Nanobody variants against a YqgF/RNase H-like protein

The target was a bacterial YqgF/RNase H-like domain-containing protein.

Target sequence: MPEEEIIIAIDPGTKKCGYAVVDSNLSVLQREVISIEKIAKTIQDNLNIYKINKIILGNGTNYKNIEERLKNQFSLLRIILIEEKFSTLEARKKYFEAYPPRGILKIIPLSLRVPPCHYDDFVAILLAEKYFRKKSYLVSQLPG

Starting nanobody, numbered sequentially along the chain: EVQLVESGGGLVQAGGSLRLSCVASGITISRLIMAWYRQPPGNERDWVATISTTFEKYADSVKGRFTVSRDNAKNTLYLQMNSLEPEDTATYYCWDQRTKIWGQGTLVTVSS

Modelled complex:
Amino acid sequence: MPEEEIIIAIDPGTKKCGYAVVDSNLSVLQREVISIEKIAKTIQDNLNIYKINKIILGNGTNYKNIEERLKNQFSLLRIILIEEKFSTLEARKKYFEAYPPRGILKIIPLSLRVPPCHYDDFVAILLAEKYFRKKSYLVSQLPG
Amino acid sequence: EVQLVESGGGLVQAGGSLRLSCVASGITISRLIMAWYRQPPGNERDWVATISTTFEKYADSVKGRFTVSRDNAKNTLYLQMNSLEPEDTATYYCWDQRTKIWGQGTLVTVSS
């Protein structure tokens, strides 16, 4: 089987970031919400384990500061900016797919469900999915 | 129950060699991403080497001296350590990316 592409996706923030490692089959290998000061170590730890050439960075709050830091420290990685055009419902959907409600909570519509914790890591997953969908579309349009 | 058990550590003189083993049970390791880490006395756990189906990768401090490998028939991960230096003294752990499980570790002491 061909080797799958693995990327890091980051949903930037001022104090914390959403962070995910996702492969080209859309499998989530790792996800977490991490503090800004731990982002470089987290990236290096994943570079030790996976073959990663790219970081997908959302263009949300504080992305320019994060982009500059990552370019300086990881000059061999390609940083690709992706616009964060996700509805709150898309992020909530991802959260509740991972943590389904139980019992009578199942009757609450998705638009009214509020996750009990931060879900920035699920926004990072959506960024990775957007990257891979766009890449797949471009490859399928190349002359054979 | 998934379990990783390291062995092969011991006391060795500088310049010597050791081979560490990590026997896995409860999972088949042949297609997994697995790694070796080490924790020097009084320090944090440091990455040493990674093996996958398509690549092997090493920390700069061990490159050229250590070799990671696996024997799928024995479901065992190995770390061959050559040209050992006192700075290699640490407890060595194996780690499995899929389960995020650590072994209990095996102590390597390199004397001058």

All structures and effects on binding were computed, not measured, and reflect how a prediction model judged the interface.

Variant 1. Q97E changed CDR3 of the binder. Versus the starting design, it was predicted to be much the weaker binder. Q97 had rested against target Y50 and formed a hydrogen bond with it, whereas the glutamate variant could not be placed reliably on the target. Glutamate has nearly the shape of glutamine, so the likely cause was the added negative charge or the loss of the amide's hydrogen bond donor. The starting design remained the current lead.

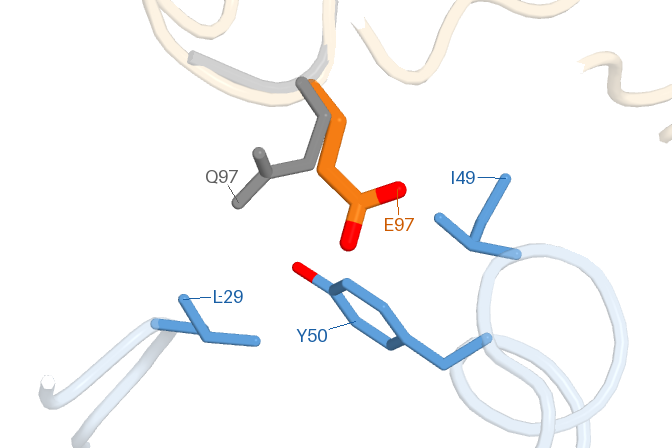
Q97E laid onto the earlier design's pose, with the old side chain in gray, the new one in orange, and target L29, I49 and Y50 in blue. These views use one predicted model apiece and draw its polar contacts as dashes; some don't hold up in repeat predictions, and the text doesn't count them.

Variant 2. Q97Y put an aromatic ring at the same position. The variant's predicted affinity for the target decreased sharply. No dependable binding arrangement emerged to replace the contact between Q97 and target Y50. Tyrosine is neutral and can donate a hydrogen bond, which suggested that those properties were not enough without glutamine's size and reach. The change was dropped.

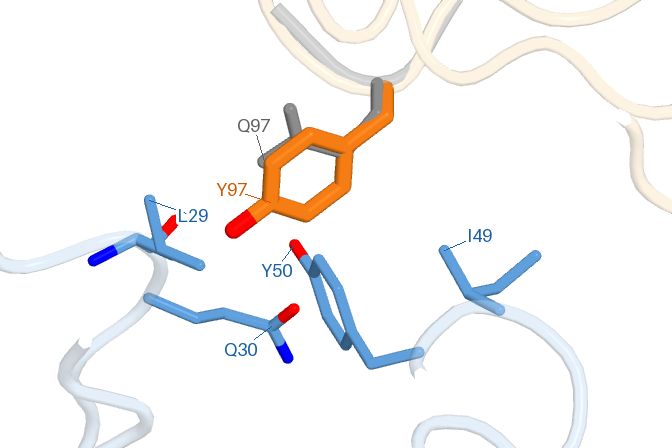
Q97Y overlaid on the earlier pose, beside target L29, Q30, I49 and Y50.

Variant 3. Q97M introduced a flexible, nonpolar side chain. This variant was expected to bind far less strongly than the current lead. Its position on the target was uncertain. Methionine is close to glutamine in length but cannot reproduce its hydrogen bond to target Y50. Together, the replacements implied that the site preferred a neutral, polar group of glutamine's shape, and Q97 stayed.

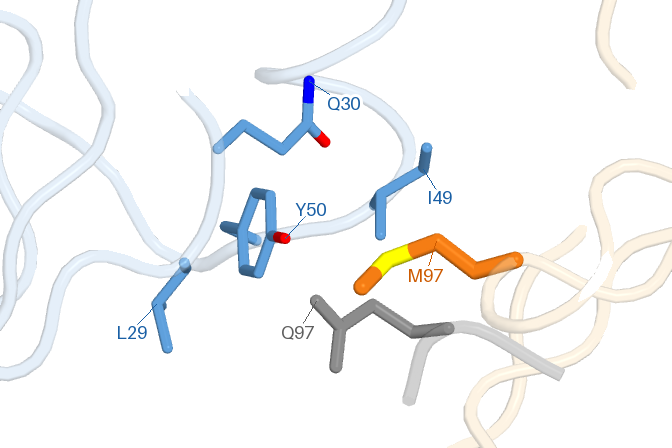
Q97M with target L29, Q30, I49 and Y50.

Variant 4. T53R and F55W in CDR2 were combined with R98K in CDR3. As a variant of the current lead, this combination was modelled as a stronger binder of the target. T53 had made no lasting contact, but R53 lay against target M1 and formed a hydrogen bond to the backbone of P2. W55 covered target Y50 and K51, as F55 had, and neither residue at binder position 98 engaged the target consistently. Arginine's reach to the target's N-terminus was a plausible contributor, although the effects of the changes could not be separated. All three were carried forward in the new lead.

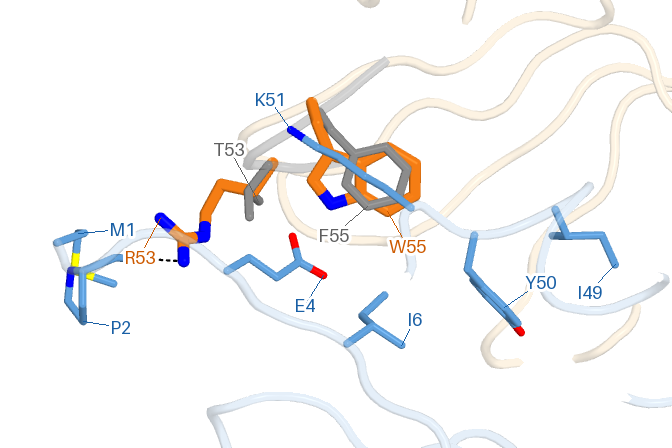
F55W and T53R, with the old binder laid onto the new pose, near target M1, P2, E4, I6, I49, Y50 and K51.

Variant 5. T50W changed a small CDR2 residue to a large aromatic one. Versus the current lead, it was computed to be a far weaker binder. Binder T50 had sat against target I49 and formed a hydrogen bond to its backbone; with tryptophan, the model found no convincing complex. A position so close to the target's main chain probably had little room for an indole, and the threonine hydroxyl was also gone. T50 was retained.

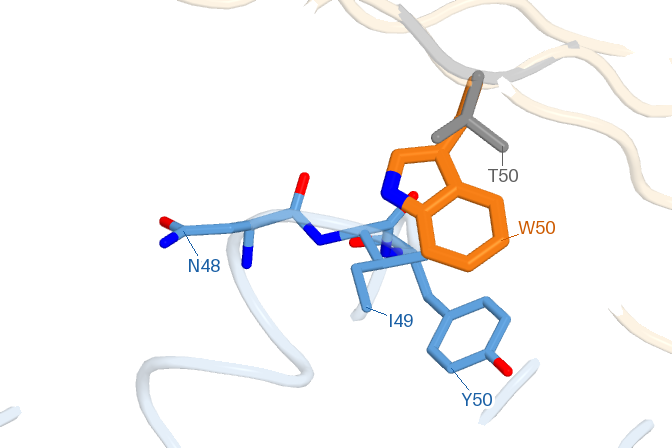
T50W placed on the earlier pose, next to target N48, I49 and Y50.

Variant 6. I33G removed a side chain from CDR1. The variant's predicted affinity for the target was roughly maintained. I33 had leaned on target Y50, and glycine made no persistent contact. The binder shifted, gaining hydrogen bonds from S52 to target E3 and from Q97 to the backbone of target I49. These may have offset the lost nonpolar contact. The current lead kept I33.

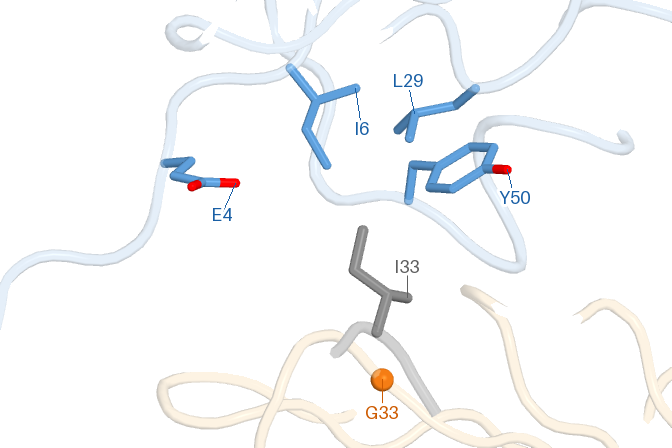
I33G with target E4, I6, L29 and Y50.

Variant 7. T50M placed a longer, unbranched side chain in CDR2. The variant was predicted to bind much less strongly than the current lead. Where T50 had supplied both close contact and a hydrogen bond to the backbone of target I49, methionine gave no trustworthy pose. Its flexibility did not help, suggesting that the missing hydroxyl or the extra length still mattered. The change was not kept.

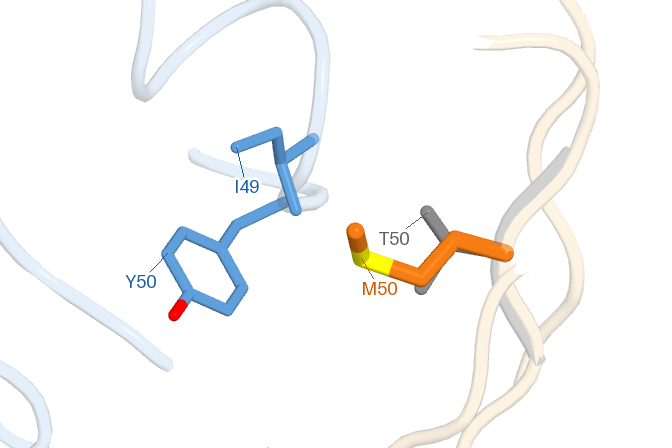
T50M superimposed on the earlier pose, with target I49 and Y50.

Variant 8. S52H introduced an imidazole ring into CDR2. As a variant of the current lead, it was modelled as an about equally effective binder. S52 had formed a hydrogen bond with target E4, while H52 had no regular partner on the target. That bond therefore seemed to contribute little in this design, perhaps because water could satisfy the glutamate just as well. S52 stayed in place.

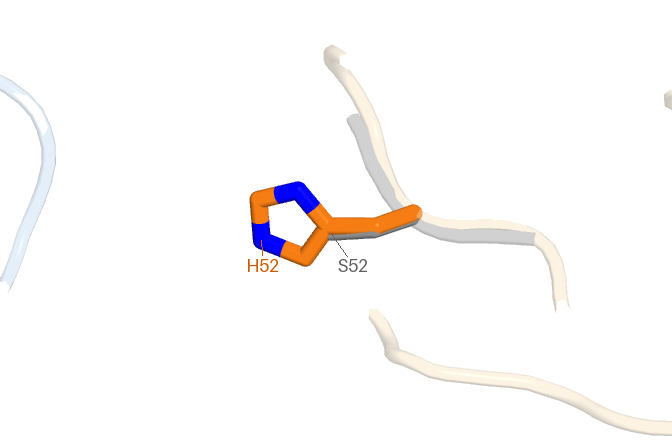
S52H, with the old binder laid onto the new pose and no target residue near enough to draw.

Variant 9. I33E put a negative charge in CDR1. Versus the current lead, it was expected to be by far the weaker binder. The nanobody adopted a different pose, in which E33 lay against target R31 and formed a salt bridge with it, in place of the contact between I33 and target Y50. Because glycine had been tolerated, losing isoleucine alone was an unlikely explanation. More probably, a carboxylate was unwelcome in the original interface, and the new salt bridge did not make up for the rearrangement. The change was dropped.

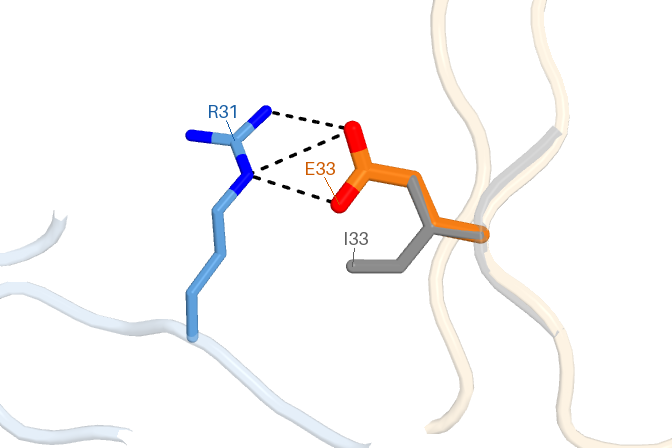
I33E and target R31, with the old binder laid onto the new pose.

Variant 10. R53K exchanged one positive CDR2 side chain for another. The variant's computed affinity stayed close to that of the current lead. Lysine did not preserve arginine's contact with target M1 or its hydrogen bond to the P2 backbone, but binder W55 gained a hydrogen bond to target E3. Either that bond compensated or the N-terminal contacts were worth little, a further reason not to credit them alone for variant 4. R53 was retained.

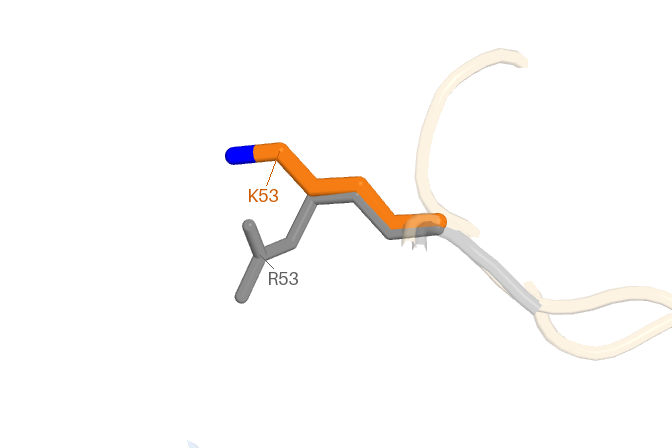
R53K, with the old binder overlaid on the new pose and no target residue within drawing distance.

Variant 11. T50A trimmed the CDR2 threonine to a methyl side chain. The variant was predicted to bind far less strongly than the current lead. It had no well-defined placement on the target. Alanine lacks the hydroxyl that had bonded to the backbone of target I49 and offers less surface to that residue. Crowding could not explain this result, so the simplest reading of all the replacements was that threonine's hydroxyl, its compact branched shape or both were needed. T50 stayed.

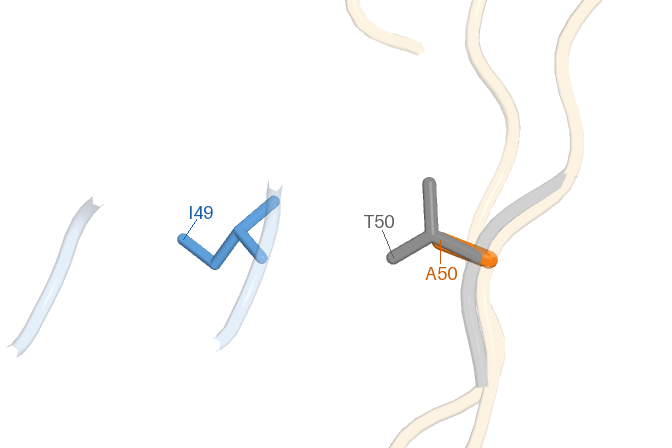
T50A laid onto the earlier pose, beside target I49.

Variant 12. W55Y exchanged the CDR2 indole for a phenol. As a variant of the current lead, it was predicted to be a stronger binder of the target. Y55 still lay against target Y50 and K51, and it added hydrogen bonds to the backbone of target I49 and K51. Binder S52 also gained a hydrogen bond to target E3. Tyrosine probably suited this site because its ring preserved the packing while its hydroxyl, both a donor and an acceptor, engaged the main chain. This variant became the current lead.

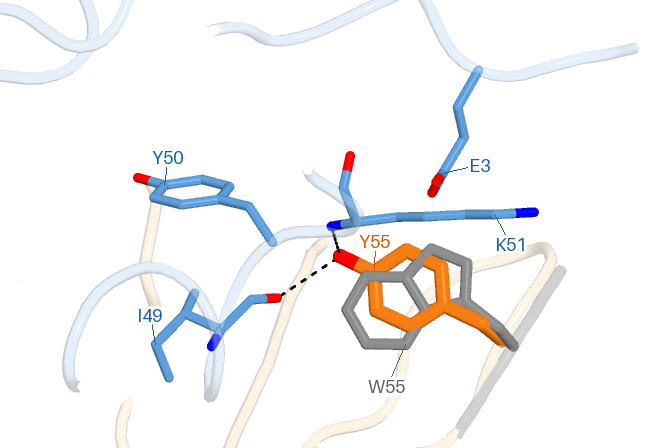
W55Y with target E3, I49, Y50 and K51, the old binder laid onto the new pose.

Variant 13. S52V, T54M and Y55F each replaced a hydroxyl-bearing CDR2 residue with a nonpolar one. Versus the current lead, the combination was modelled as a much weaker binder. S52 and T54 had formed hydrogen bonds to target E3, and Y55 to the backbone of target I49 and K51. The variant could not be positioned with confidence. Stripping out these polar groups together was a likely cause, but no single change could be blamed, and none was kept.

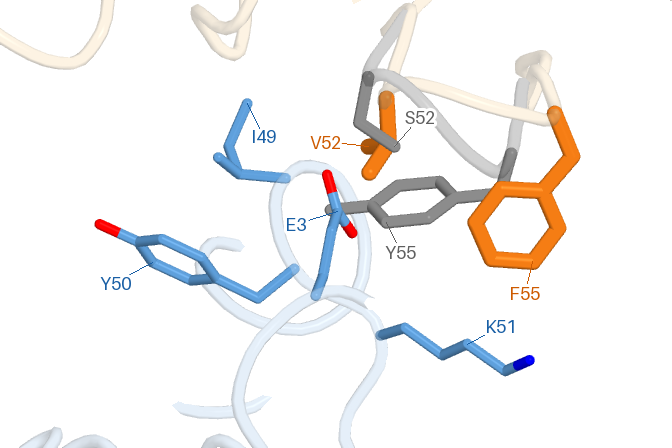
Y55F and S52V set on the earlier pose, with target E3, I49, Y50 and K51.

Variant 14. Y55K replaced the aromatic ring with a positively charged chain. Predicted affinity for the target decreased steeply from that of the current lead. Tyrosine's packing and backbone hydrogen bonds gave way to a lysine close to the equally positive target K51. Binder S52 also lost its hydrogen bond to target E3, and binder K57 its contact with target N48. Charge repulsion probably compounded the loss of the ring. Y55 was retained.

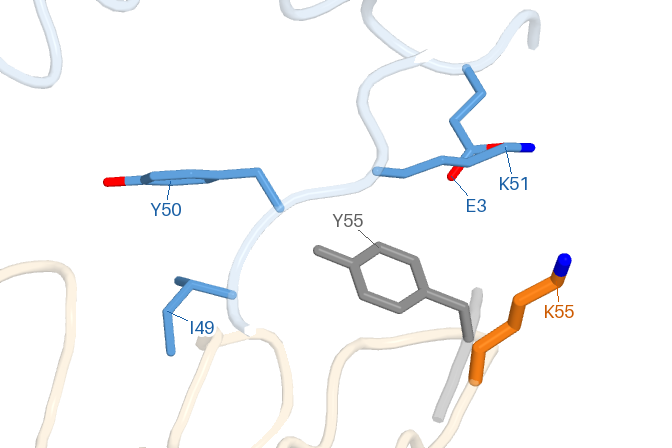
Y55K with target E3, I49, Y50 and K51.

Variant 15. I33V in CDR1 was combined with R53M and K57D in CDR2. The variant was expected to bind much less strongly than the current lead. No reliable complex emerged. Previously, I33 had touched target Y50, R53 had formed hydrogen bonds with target M1, P2 and E3, and K57 had lain against target N48 while bonding to the backbone of L47 and Y50. Short, negative aspartate cannot donate to backbone carbonyls as lysine does, which made K57D a reasonable suspect, though it was not tested alone. None of the changes was carried forward.

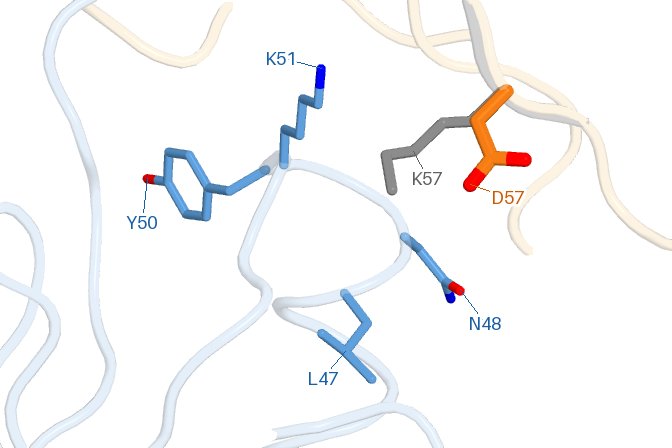
K57D laid onto the earlier pose, near target L47, N48, Y50 and K51.

Variant 16. W95N put a small polar residue in CDR3. As a variant of the current lead, it was computed to be a far weaker binder. W95 had pressed against target I49, whereas N95 made no sustained contact. Binder W47 and K57 came into contact with I49, while T50 stopped packing there and moved its hydrogen bond from the backbone of target N48 to that of I49. Binder Y55 lost its own bond to the I49 backbone. The rearrangement apparently could not replace the indole's broad nonpolar surface, and W95 stayed.

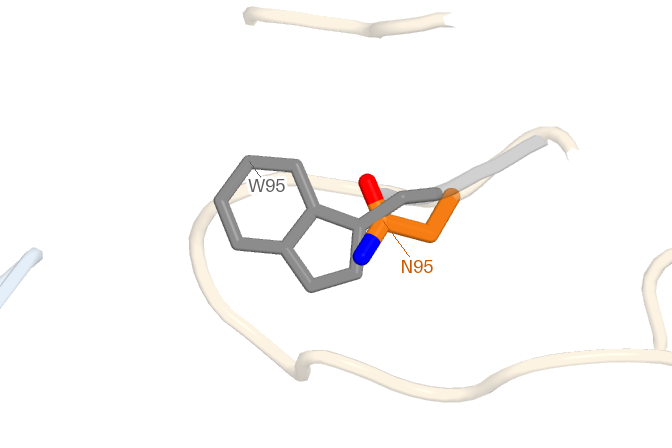
W95N, with the old binder laid onto the new pose and no target residue close enough to show.

The best design overall was variant 12, which differed from the start by T53R, F55Y and R98K. It was predicted to bind far more strongly than the starting nanobody, with moderate confidence in the modelled interface.

Final sequence: EVQLVESGGGLVQAGGSLRLSCVASGITISRLIMAWYRQPPGNERDWVATISRTYEKYADSVKGRFTVSRDNAKNTLYLQMNSLEPEDTATYYCWDQKTKIWGQGTLVTVSS

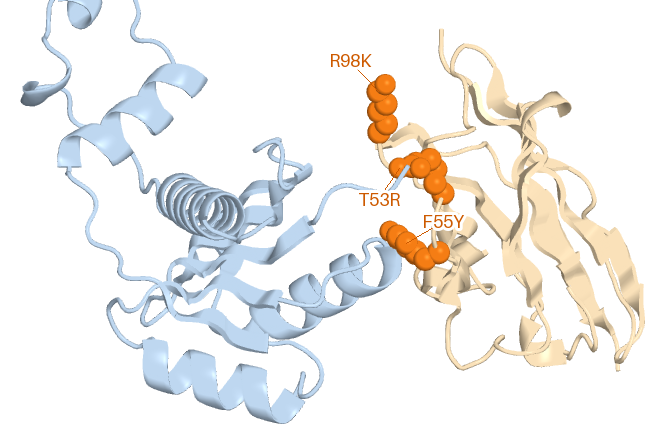
The whole final complex, with the target in pale blue, the binder in pale orange, and the side chains that differ from the start as orange spheres.

The predictions favored a binder that gripped target L47 to K51 through close packing and hydrogen bonds, many of them to the target's backbone. On the binder, that meant a compact, hydroxyl-bearing threonine at 50 against target N48 and I49, tyrosine at 55 for both ring contact and hydrogen bonding, tryptophan at 95 over target I49, and neutral glutamine at 97 beside target Y50. Binder W47 and K57 extended this patch, while S52, R53 and T54 reached target M1 to E3. Positions 33, 52 and 53 were more forgiving, accepting glycine, histidine and lysine, respectively, with little predicted effect.

The predictions disfavored negative charge at binder positions 33 and 97, positive charge at 55 next to target K51, a small polar residue at 95, and every replacement tried for T50 or Q97. On the evidence of combined changes only, they also argued against removing the hydroxyls at 52, 54 and 55 together or reversing the charge at 57.